A binder for this site on the NusG-like N-terminal domain-containing protein from Bacteroidaceae faces a mixed surface. Hydrophobic side chains lie among acidic ones and beside a loop with exposed backbone, so covering the greasy part risks stripping water from polar groups that then need partners.

Target: MSETQKYWFAARTLSKQEFAVQKRIEKLNLEGKMDVECYLPTCTIVTQLKYRRKRSVVPVARGLIFIHATKQSACDIPNIYGVQVFYMKDLSTHSMLVVPDKQMQDFMFVMDLNPEGVSFDNEPLTIGKKVTVVKGEFSGIEGEIATVANKTYVVIRITGVLVASIKVPKSYLKIIED

Starting minibinder: QRDYALKILDKFAGPDGFDELFKSREQKVLFVRRFSKAVQANPELSDEEIDALYFEVLAEVKSQ

Folding the sequences together gives this model.
């Protein structure tokens, strides 16, 4: 792991502290103490109140946040600045879990574009062929093809962390040769 | 249930216009990211204010 290379690390927070952690990290950036990006996957829920609609932004997964930083900067967040983040471990490498950039970029893209269309429920255990989306609003993302109840999905797998699925017409997909 | 860029793009760009708005995938990704972040940062926006925000962010991204 390069000392100057930034990586996407998967981290846990205490339950209901996801936004507080995000704000603390953003403040450190504004104060010039750090230069890191964090990504908190959220969705918007709408609650119909008697006289208005209330729009609320909530985390899609409890205690999950992603940190884009050098390893040293990522470690400084809890160790120097006291921000309560707990980095997930990759058991096969015995180091901090790193999300590959393409998977992370595609995950953020689908979450930014249509978070309501992303499923985080139990994914099929069957690994399908690798595909890219060549048509439509989701063009350019990569994942695994899955069929559930005669519907076609593209599965973005962040191993050890989450599986995100979106419905994409089968005709929009192209098999990627490994 | 304010959906993000997808529903607003369908409203203003039409069902087939989204990819044609942008010079590149990078520009498309930048727009979607900035618009999503702007909506999240302003949770009290009305539907009309979100519509105006779409055009504001689109103009910013396309000027780059």
């Amino acid at each position: 792991m390069s000392e100057t290379q930034k990586y996407w690390f998967a981290a846990r927070t205490l339950s209901k502290q996801e936004f507080a952690v995000q704000k603390r990290i953003e403040k450190l950036n504004l104060e010039g103490k750090m230069d890191v990006e964090c990504y908190l996957p959220t969705c918007t829920i709408v609650t119909q109140l008697k006289y208005r609609r209330k729009r609320s932004v909530v985390p899609v997964a409890r205690g999950l946040i992603f940190i884009h930083a050098t390893k040293q900067s990522a470690c400084d967040i809890p160790n120097i600045y006291g921000v309560q983040v707990f980095y997930m471990k990759d058991l096969s490498t015995h180091s901090m879990l790193v999300v590959p950039d393409k998977q992370m970029q595609d995950f953020m893209f689908v979450m930014d574009l249509n978070p309501e269309g992303v499923s985080f429920d139990n994914e099929p255990l069957t690994i399908g062929k690798k595909v890219t989306v060549v048509k439509g609003e989701f063009s350019g993302i990569e994942g695994e093809i899955a069929t559930v109840a005669n519907k076609t999905y593209v599965v973005i797998r962040i191993t050890g962390v989450l599986v995100a699925s979106i419905k994409v017409p089968k005709s929009y997909l192209k098999i990627i040769e490994d | 249930q304010r959906d993000y860029a997808l529903k607003i793009l369908d409203k203003f760009a039409g069902p087939d216009g989204f990819d044609e708005l942008f010079k590149s995938r990078e520009q498309k990704v930048l727009f979607v990211r900035r618009f999503s972040k702007a909506v999240q940062a302003n949770p009290e926006l009305s539907d009309e204010e979100i519509d105006a925000l779409y055009f504001e962010v689109l103009a910013e991204v396309k000027s780059q």

All structures and outcomes here are computed, reflecting how good an interface looks in a model, with no experiment behind them.

In the starting design, our first running best, helix 3 lies across the target's Phe109, Asp112 and Leu113. Helices 1 and 2 reach the target loop around Glu137.

## Variant 1: position 47

Mutating aspartate 47 to tryptophan is predicted to be harmful. Asp47, on helix 4, has no steady contact with the target, yet the variant cannot be placed reliably. The contacts don't explain this.

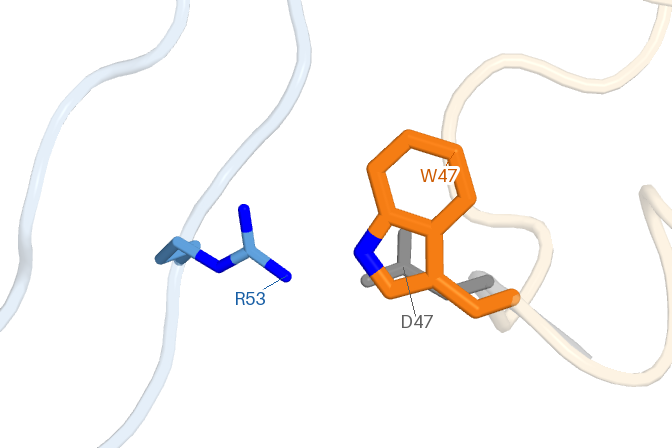
Aspartate 47 to tryptophan, overlaid on the earlier pose, with the old side chain gray, the new one orange and target Arg53 blue. Each close-up shows one of several predicted models, with close polar atoms joined by dashes; only those that persist from model to model count as bonds in the text.

## Variant 2: positions 25 and 43

Arginine 25 to glycine with proline 43 to alanine is computed to be unfavorable. On helix 3, Arg25 forms a salt bridge with target Asp106 and a hydrogen bond to the Ser139 backbone, while the backbone of loop residue Pro43 bonds to target Arg55. The variant's pose is uncertain, and either mutation could be responsible.

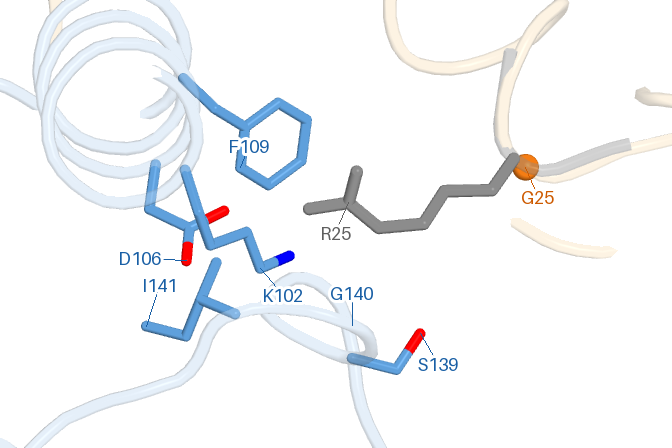
Arginine 25 to glycine, overlaid near target Asp106 and Ser139.

## Variant 3: position 47

With aspartate 47 to leucine, the binder is less likely to bind, by the model, and again has no dependable pose. Both hydrophobic replacements may disturb the binder itself, though that is only an inference.

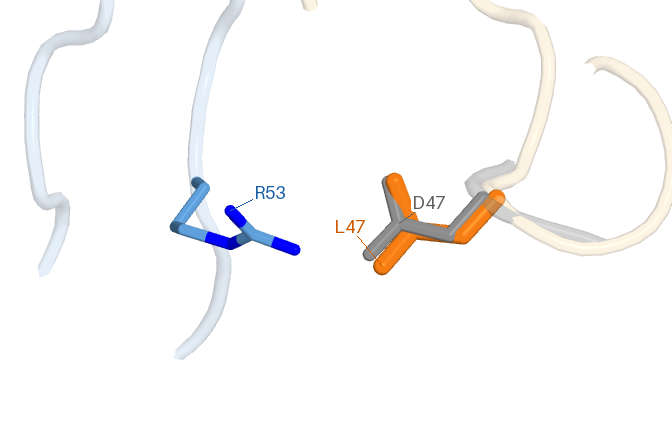
Aspartate 47 to leucine, overlaid near target Arg53.

## Variant 4: positions 25 and 28

Together, arginine 25 to methionine and lysine 28 to tyrosine are predicted to destabilize the complex. Lys28, on helix 3, rests against target Phe109 and hydrogen-bonds to Ser139 and the Glu137 backbone. No clear pose remains, perhaps because both polar anchors change at once.

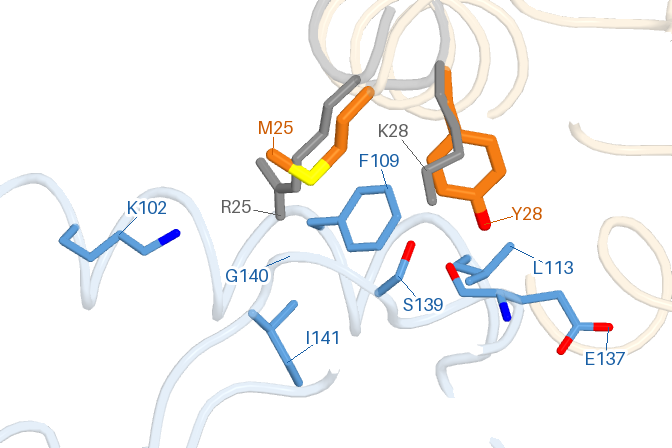
Arginine 25 to methionine and lysine 28 to tyrosine, overlaid near target Phe109, Glu137 and Ser139.

## Variant 5: positions 1 and 2

Changing glutamine 1 to aspartate and arginine 2 to isoleucine is computed to be unfavorable. At the binder's N-terminus, Gln1 leans on target Val46, and Arg2 only grazes the target. The pose becomes unreliable, possibly because a more negative binder suits this acidic site poorly.

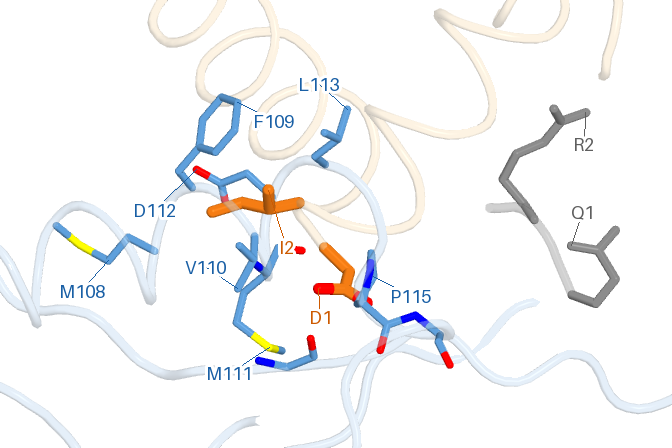
Glutamine 1 to aspartate and arginine 2 to isoleucine, overlaid near target Thr42, Asp112 and Glu116.

## Variant 6: position 33

Arginine 33 to methionine is predicted to be harmful. From helix 3, Arg33 forms salt bridges with target Glu37 and Asp112. Methionine is long but uncharged and yields no convincing pose, suggesting that this acidic neighborhood prefers arginine's polar, positive tip.

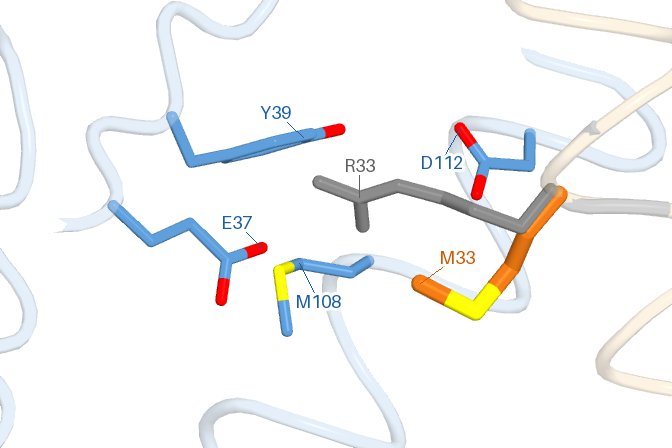
Arginine 33 to methionine, overlaid near target Glu37 and Asp112.

## Variant 7: positions 25 and 33

Pairing arginine 25 to leucine with arginine 33 to isoleucine makes binding less likely, by the model. Neither hydrocarbon can replace the salt bridges to the target's acids, which may be why the binder has no settled placement.

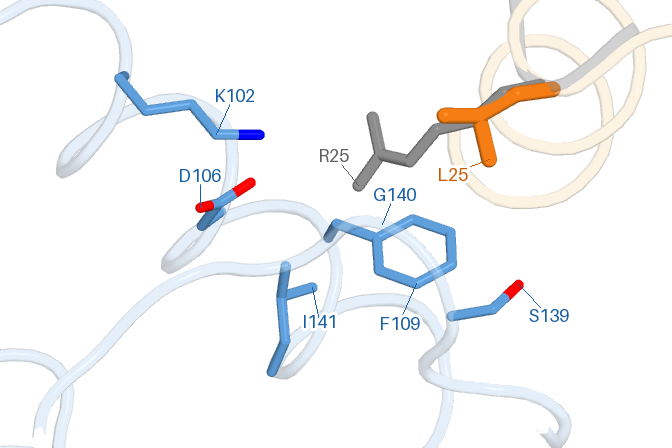
Arginine 25 to leucine, overlaid near target Asp106 and Phe109.

## Variant 8: positions 29 and 44

Valine 29 to alanine plus glutamate 44 to aspartate is predicted to destabilize the complex. Val29, on helix 3, sits against target Phe109, whereas loop residue Glu44 only brushes target Arg55. Less cover for Phe109 could explain the doubtful pose, but the mutations are not tested separately.

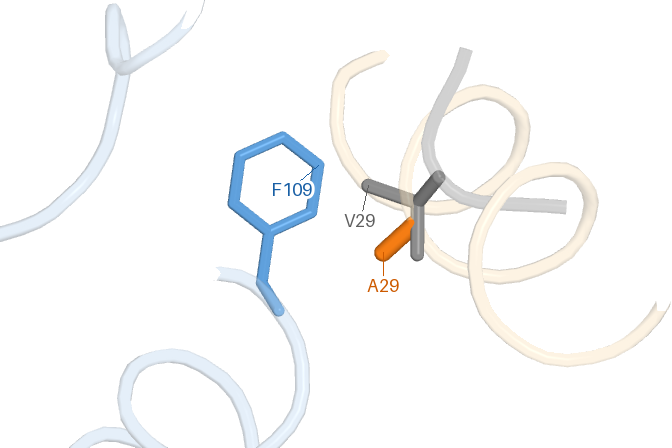
Valine 29 to alanine, beside target Phe109.

## Variant 9: positions 25 and 36

For arginine 25 to lysine with serine 36 to glutamate, the computed result is unfavorable, with no trustworthy pose. Ser36, on helix 3, touches target Asp112, which could repel a glutamate. Lysine keeps the charge at position 25 but changes its hydrogen-bonding geometry.

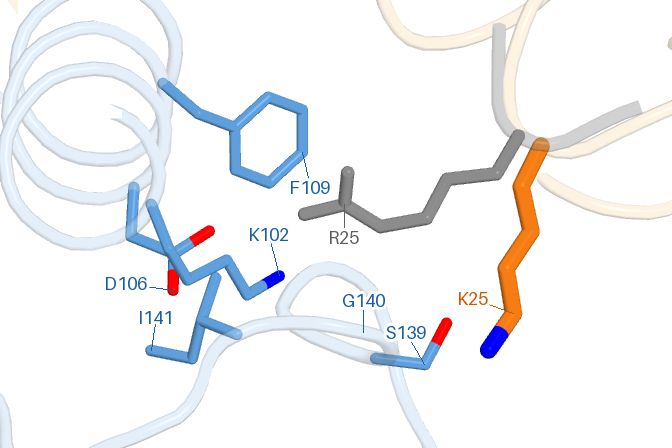
Arginine 25 to lysine, overlaid near target Lys102 and Asp106.

## Variant 10: position 18

Phenylalanine 18 to leucine is predicted to be harmless, with no clear gain. Phe18, on helix 2, lies against target Glu137, which leucine scarcely reaches, so the ring seems dispensable. The starting design remains the running best.

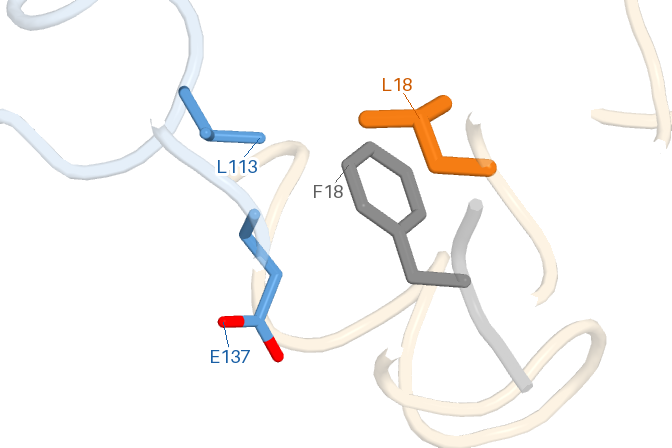
Phenylalanine 18 to leucine, beside target Leu113 and Glu137.

## Variant 11: position 19

Aspartate 19 to asparagine is predicted to be helpful. This helix 2 residue trades a hydrogen bond to target Ser139 for one to the Gly136 backbone. The amide can donate a hydrogen bond, and removing a negative charge near target Glu137 may also help. Asn19 joins the running best.

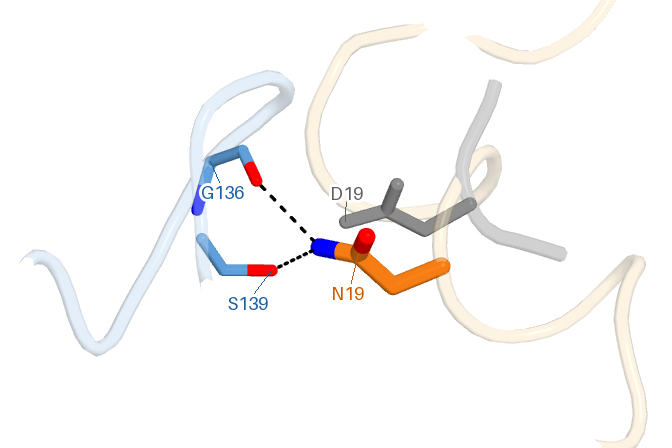
Aspartate 19 to asparagine, beside target Gly136 and Ser139.

## Variant 12: positions 32 and 33

Combining valine 32 to arginine with arginine 33 to histidine is computed to be strongly unfavorable, leaving the pose unresolved. Val32, on helix 3, nestles against target Phe109, Asp112 and Leu113, where arginine may be too bulky. Histidine, shorter and mostly neutral, is unlikely to keep Arg33's salt bridge to Asp112.

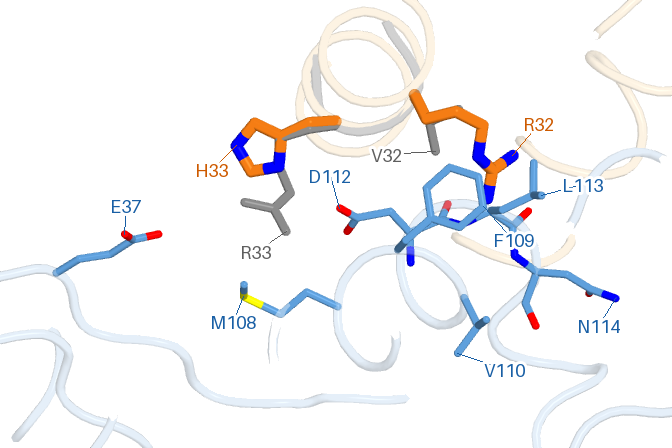
Valine 32 to arginine and arginine 33 to histidine, overlaid near target Phe109, Asp112 and Leu113.

## Variant 13: position 25

Arginine 25 to tyrosine is predicted to stabilize the complex greatly. Arginine pairs with target Asp106 and touches Gly140, but sits near the like charge of Lys102. Tyrosine hydrogen-bonds to Asp106 and fits against target Gln105, Phe109, Ser139, Gly140 and Ile141. It probably gains by packing more broadly and shedding repulsion while still satisfying the acid. Elsewhere, binder Arg2 gains hydrogen bonds to target Thr42. The running best now carries Asn19 and Tyr25.

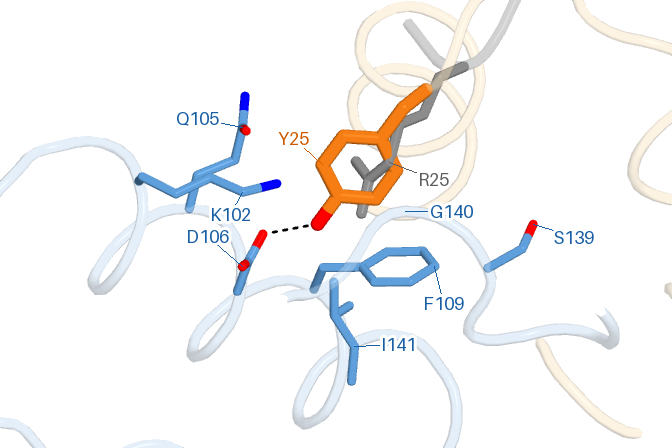
Arginine 25 to tyrosine, among target Lys102, Gln105, Asp106, Phe109 and Ile141.

## Variant 14: position 2

With arginine 2 to tyrosine, binding is about as likely as before, by the model. Arg2's contacts with target Thr42 and Pro115 disappear, as does the salt bridge from binder Arg33 to target Asp112, so none seems essential in this background. The mutation is not kept.

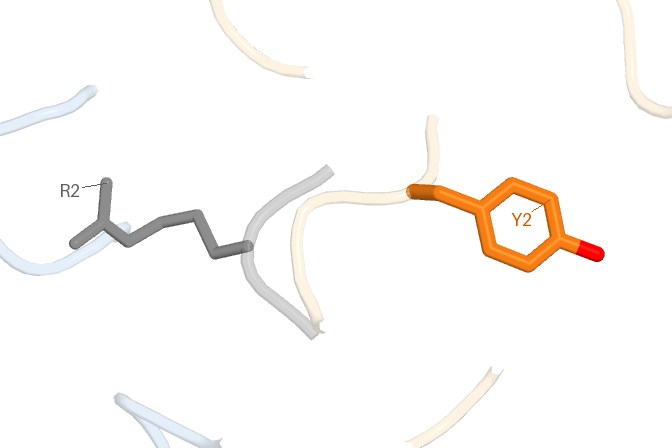
Arginine 2 to tyrosine, overlaid on the new pose, with no target residue close enough to draw.

## Variant 15: position 18

Phenylalanine 18 to lysine is predicted to be very harmful. Despite its opposite charge, lysine makes no lasting contact with target Glu137. The pose shifts, bringing binder Leu9 onto target Leu113 and taking Arg2 off target Thr42. Since leucine is tolerated, position 18 may need hydrophobic character to support the binding face.

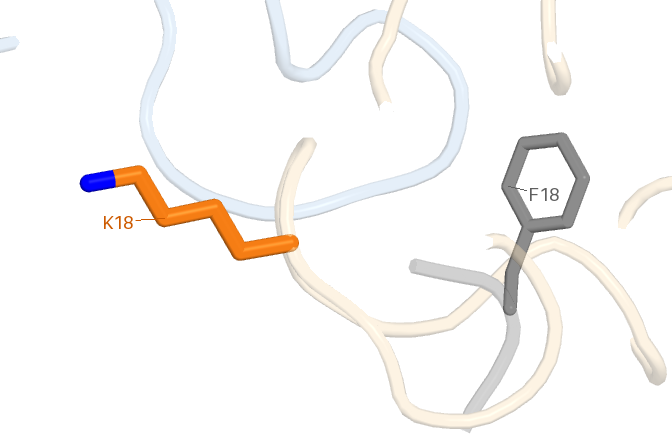
Phenylalanine 18 to lysine, overlaid on the new pose, with no target residue within drawing range.

## Variant 16: positions 25 and 37

Tyrosine 25 to leucine with lysine 37 to histidine leaves the binder far less likely to bind, by the model. Of tyrosine's target contacts, leucine retains only Gly140, and binder Val29 loses target Gln105. Position 37, on helix 3, only skims the target before and after, so losing tyrosine is the likelier cause, though it is not isolated.

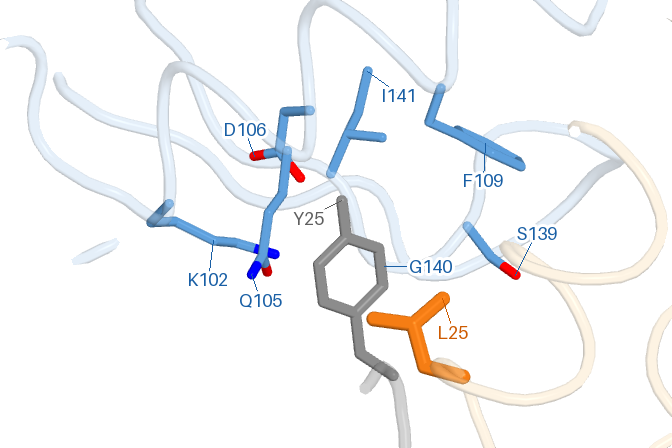
Tyrosine 25 to leucine, among target Asp106, Phe109 and Gly140.

## Variant 17: positions 9 and 32

Leucine 9 to isoleucine with valine 32 to alanine is computed to be favorable. Ile9, on helix 1, stays at the interface's fringe, while Ala32 keeps target Phe109 and Leu113 but releases Asp112. Binder Pro15 now meets target Gly136 and Glu137, and Arg33 gains a backbone hydrogen bond to target Asp112, although binder Leu6 loses its packing against Leu113. The helices may seat better, but neither mutation can be credited alone. Both are kept.

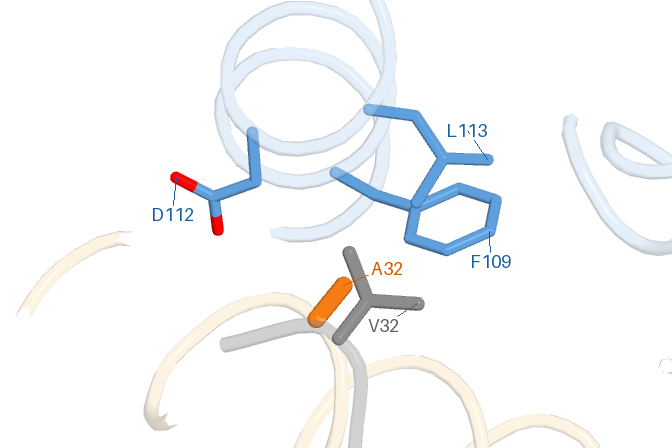
Valine 32 to alanine, beside target Phe109, Asp112 and Leu113.

## What the target wants

The overall best is variant 17, which carries Ile9, Asn19, Tyr25 and Ala32. Its interface is confidently modelled, and it is predicted to be far more likely to bind than the start.

Final sequence: QRDYALKIIDKFAGPDGFNELFKSYEQKVLFARRFSKAVQANPELSDEEIDALYFEVLAEVKSQ

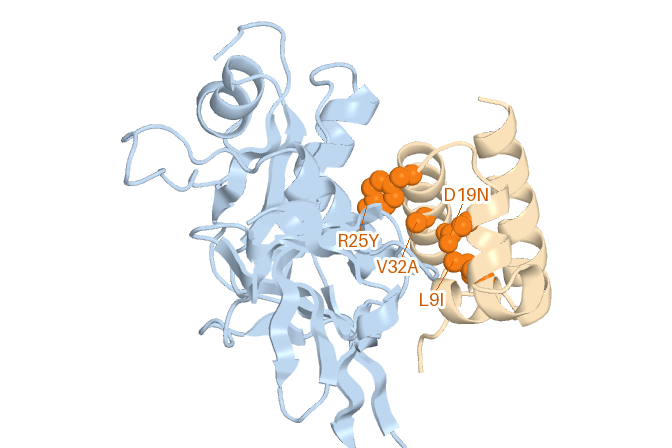
The final complex, with the target pale blue, the binder pale orange and side chains that differ from the start as orange spheres.

The predictions favor an interface carried by helix 3. The clearest preference is for tyrosine at 25, packing between the target's helix and loop while bonding to Asp106. Compact nonpolar residues at 29 and 32 cover the target's Phe109 and Leu113 patch, Lys28 bonds to the target loop, and Arg33 and Ser36 partner target Asp112. In support, binder Leu6 makes a backbone bond to target Leu113, while helix 2 does best with a hydrophobic residue at 18 and a neutral amide at 19.

The predictions argue against lysine at 18, methionine at 33 and large hydrophobic residues at 47. Less certainly, because these come from paired mutations, they also disfavor aliphatic residues at 25, a bulky charge at 32 and an acid at 36.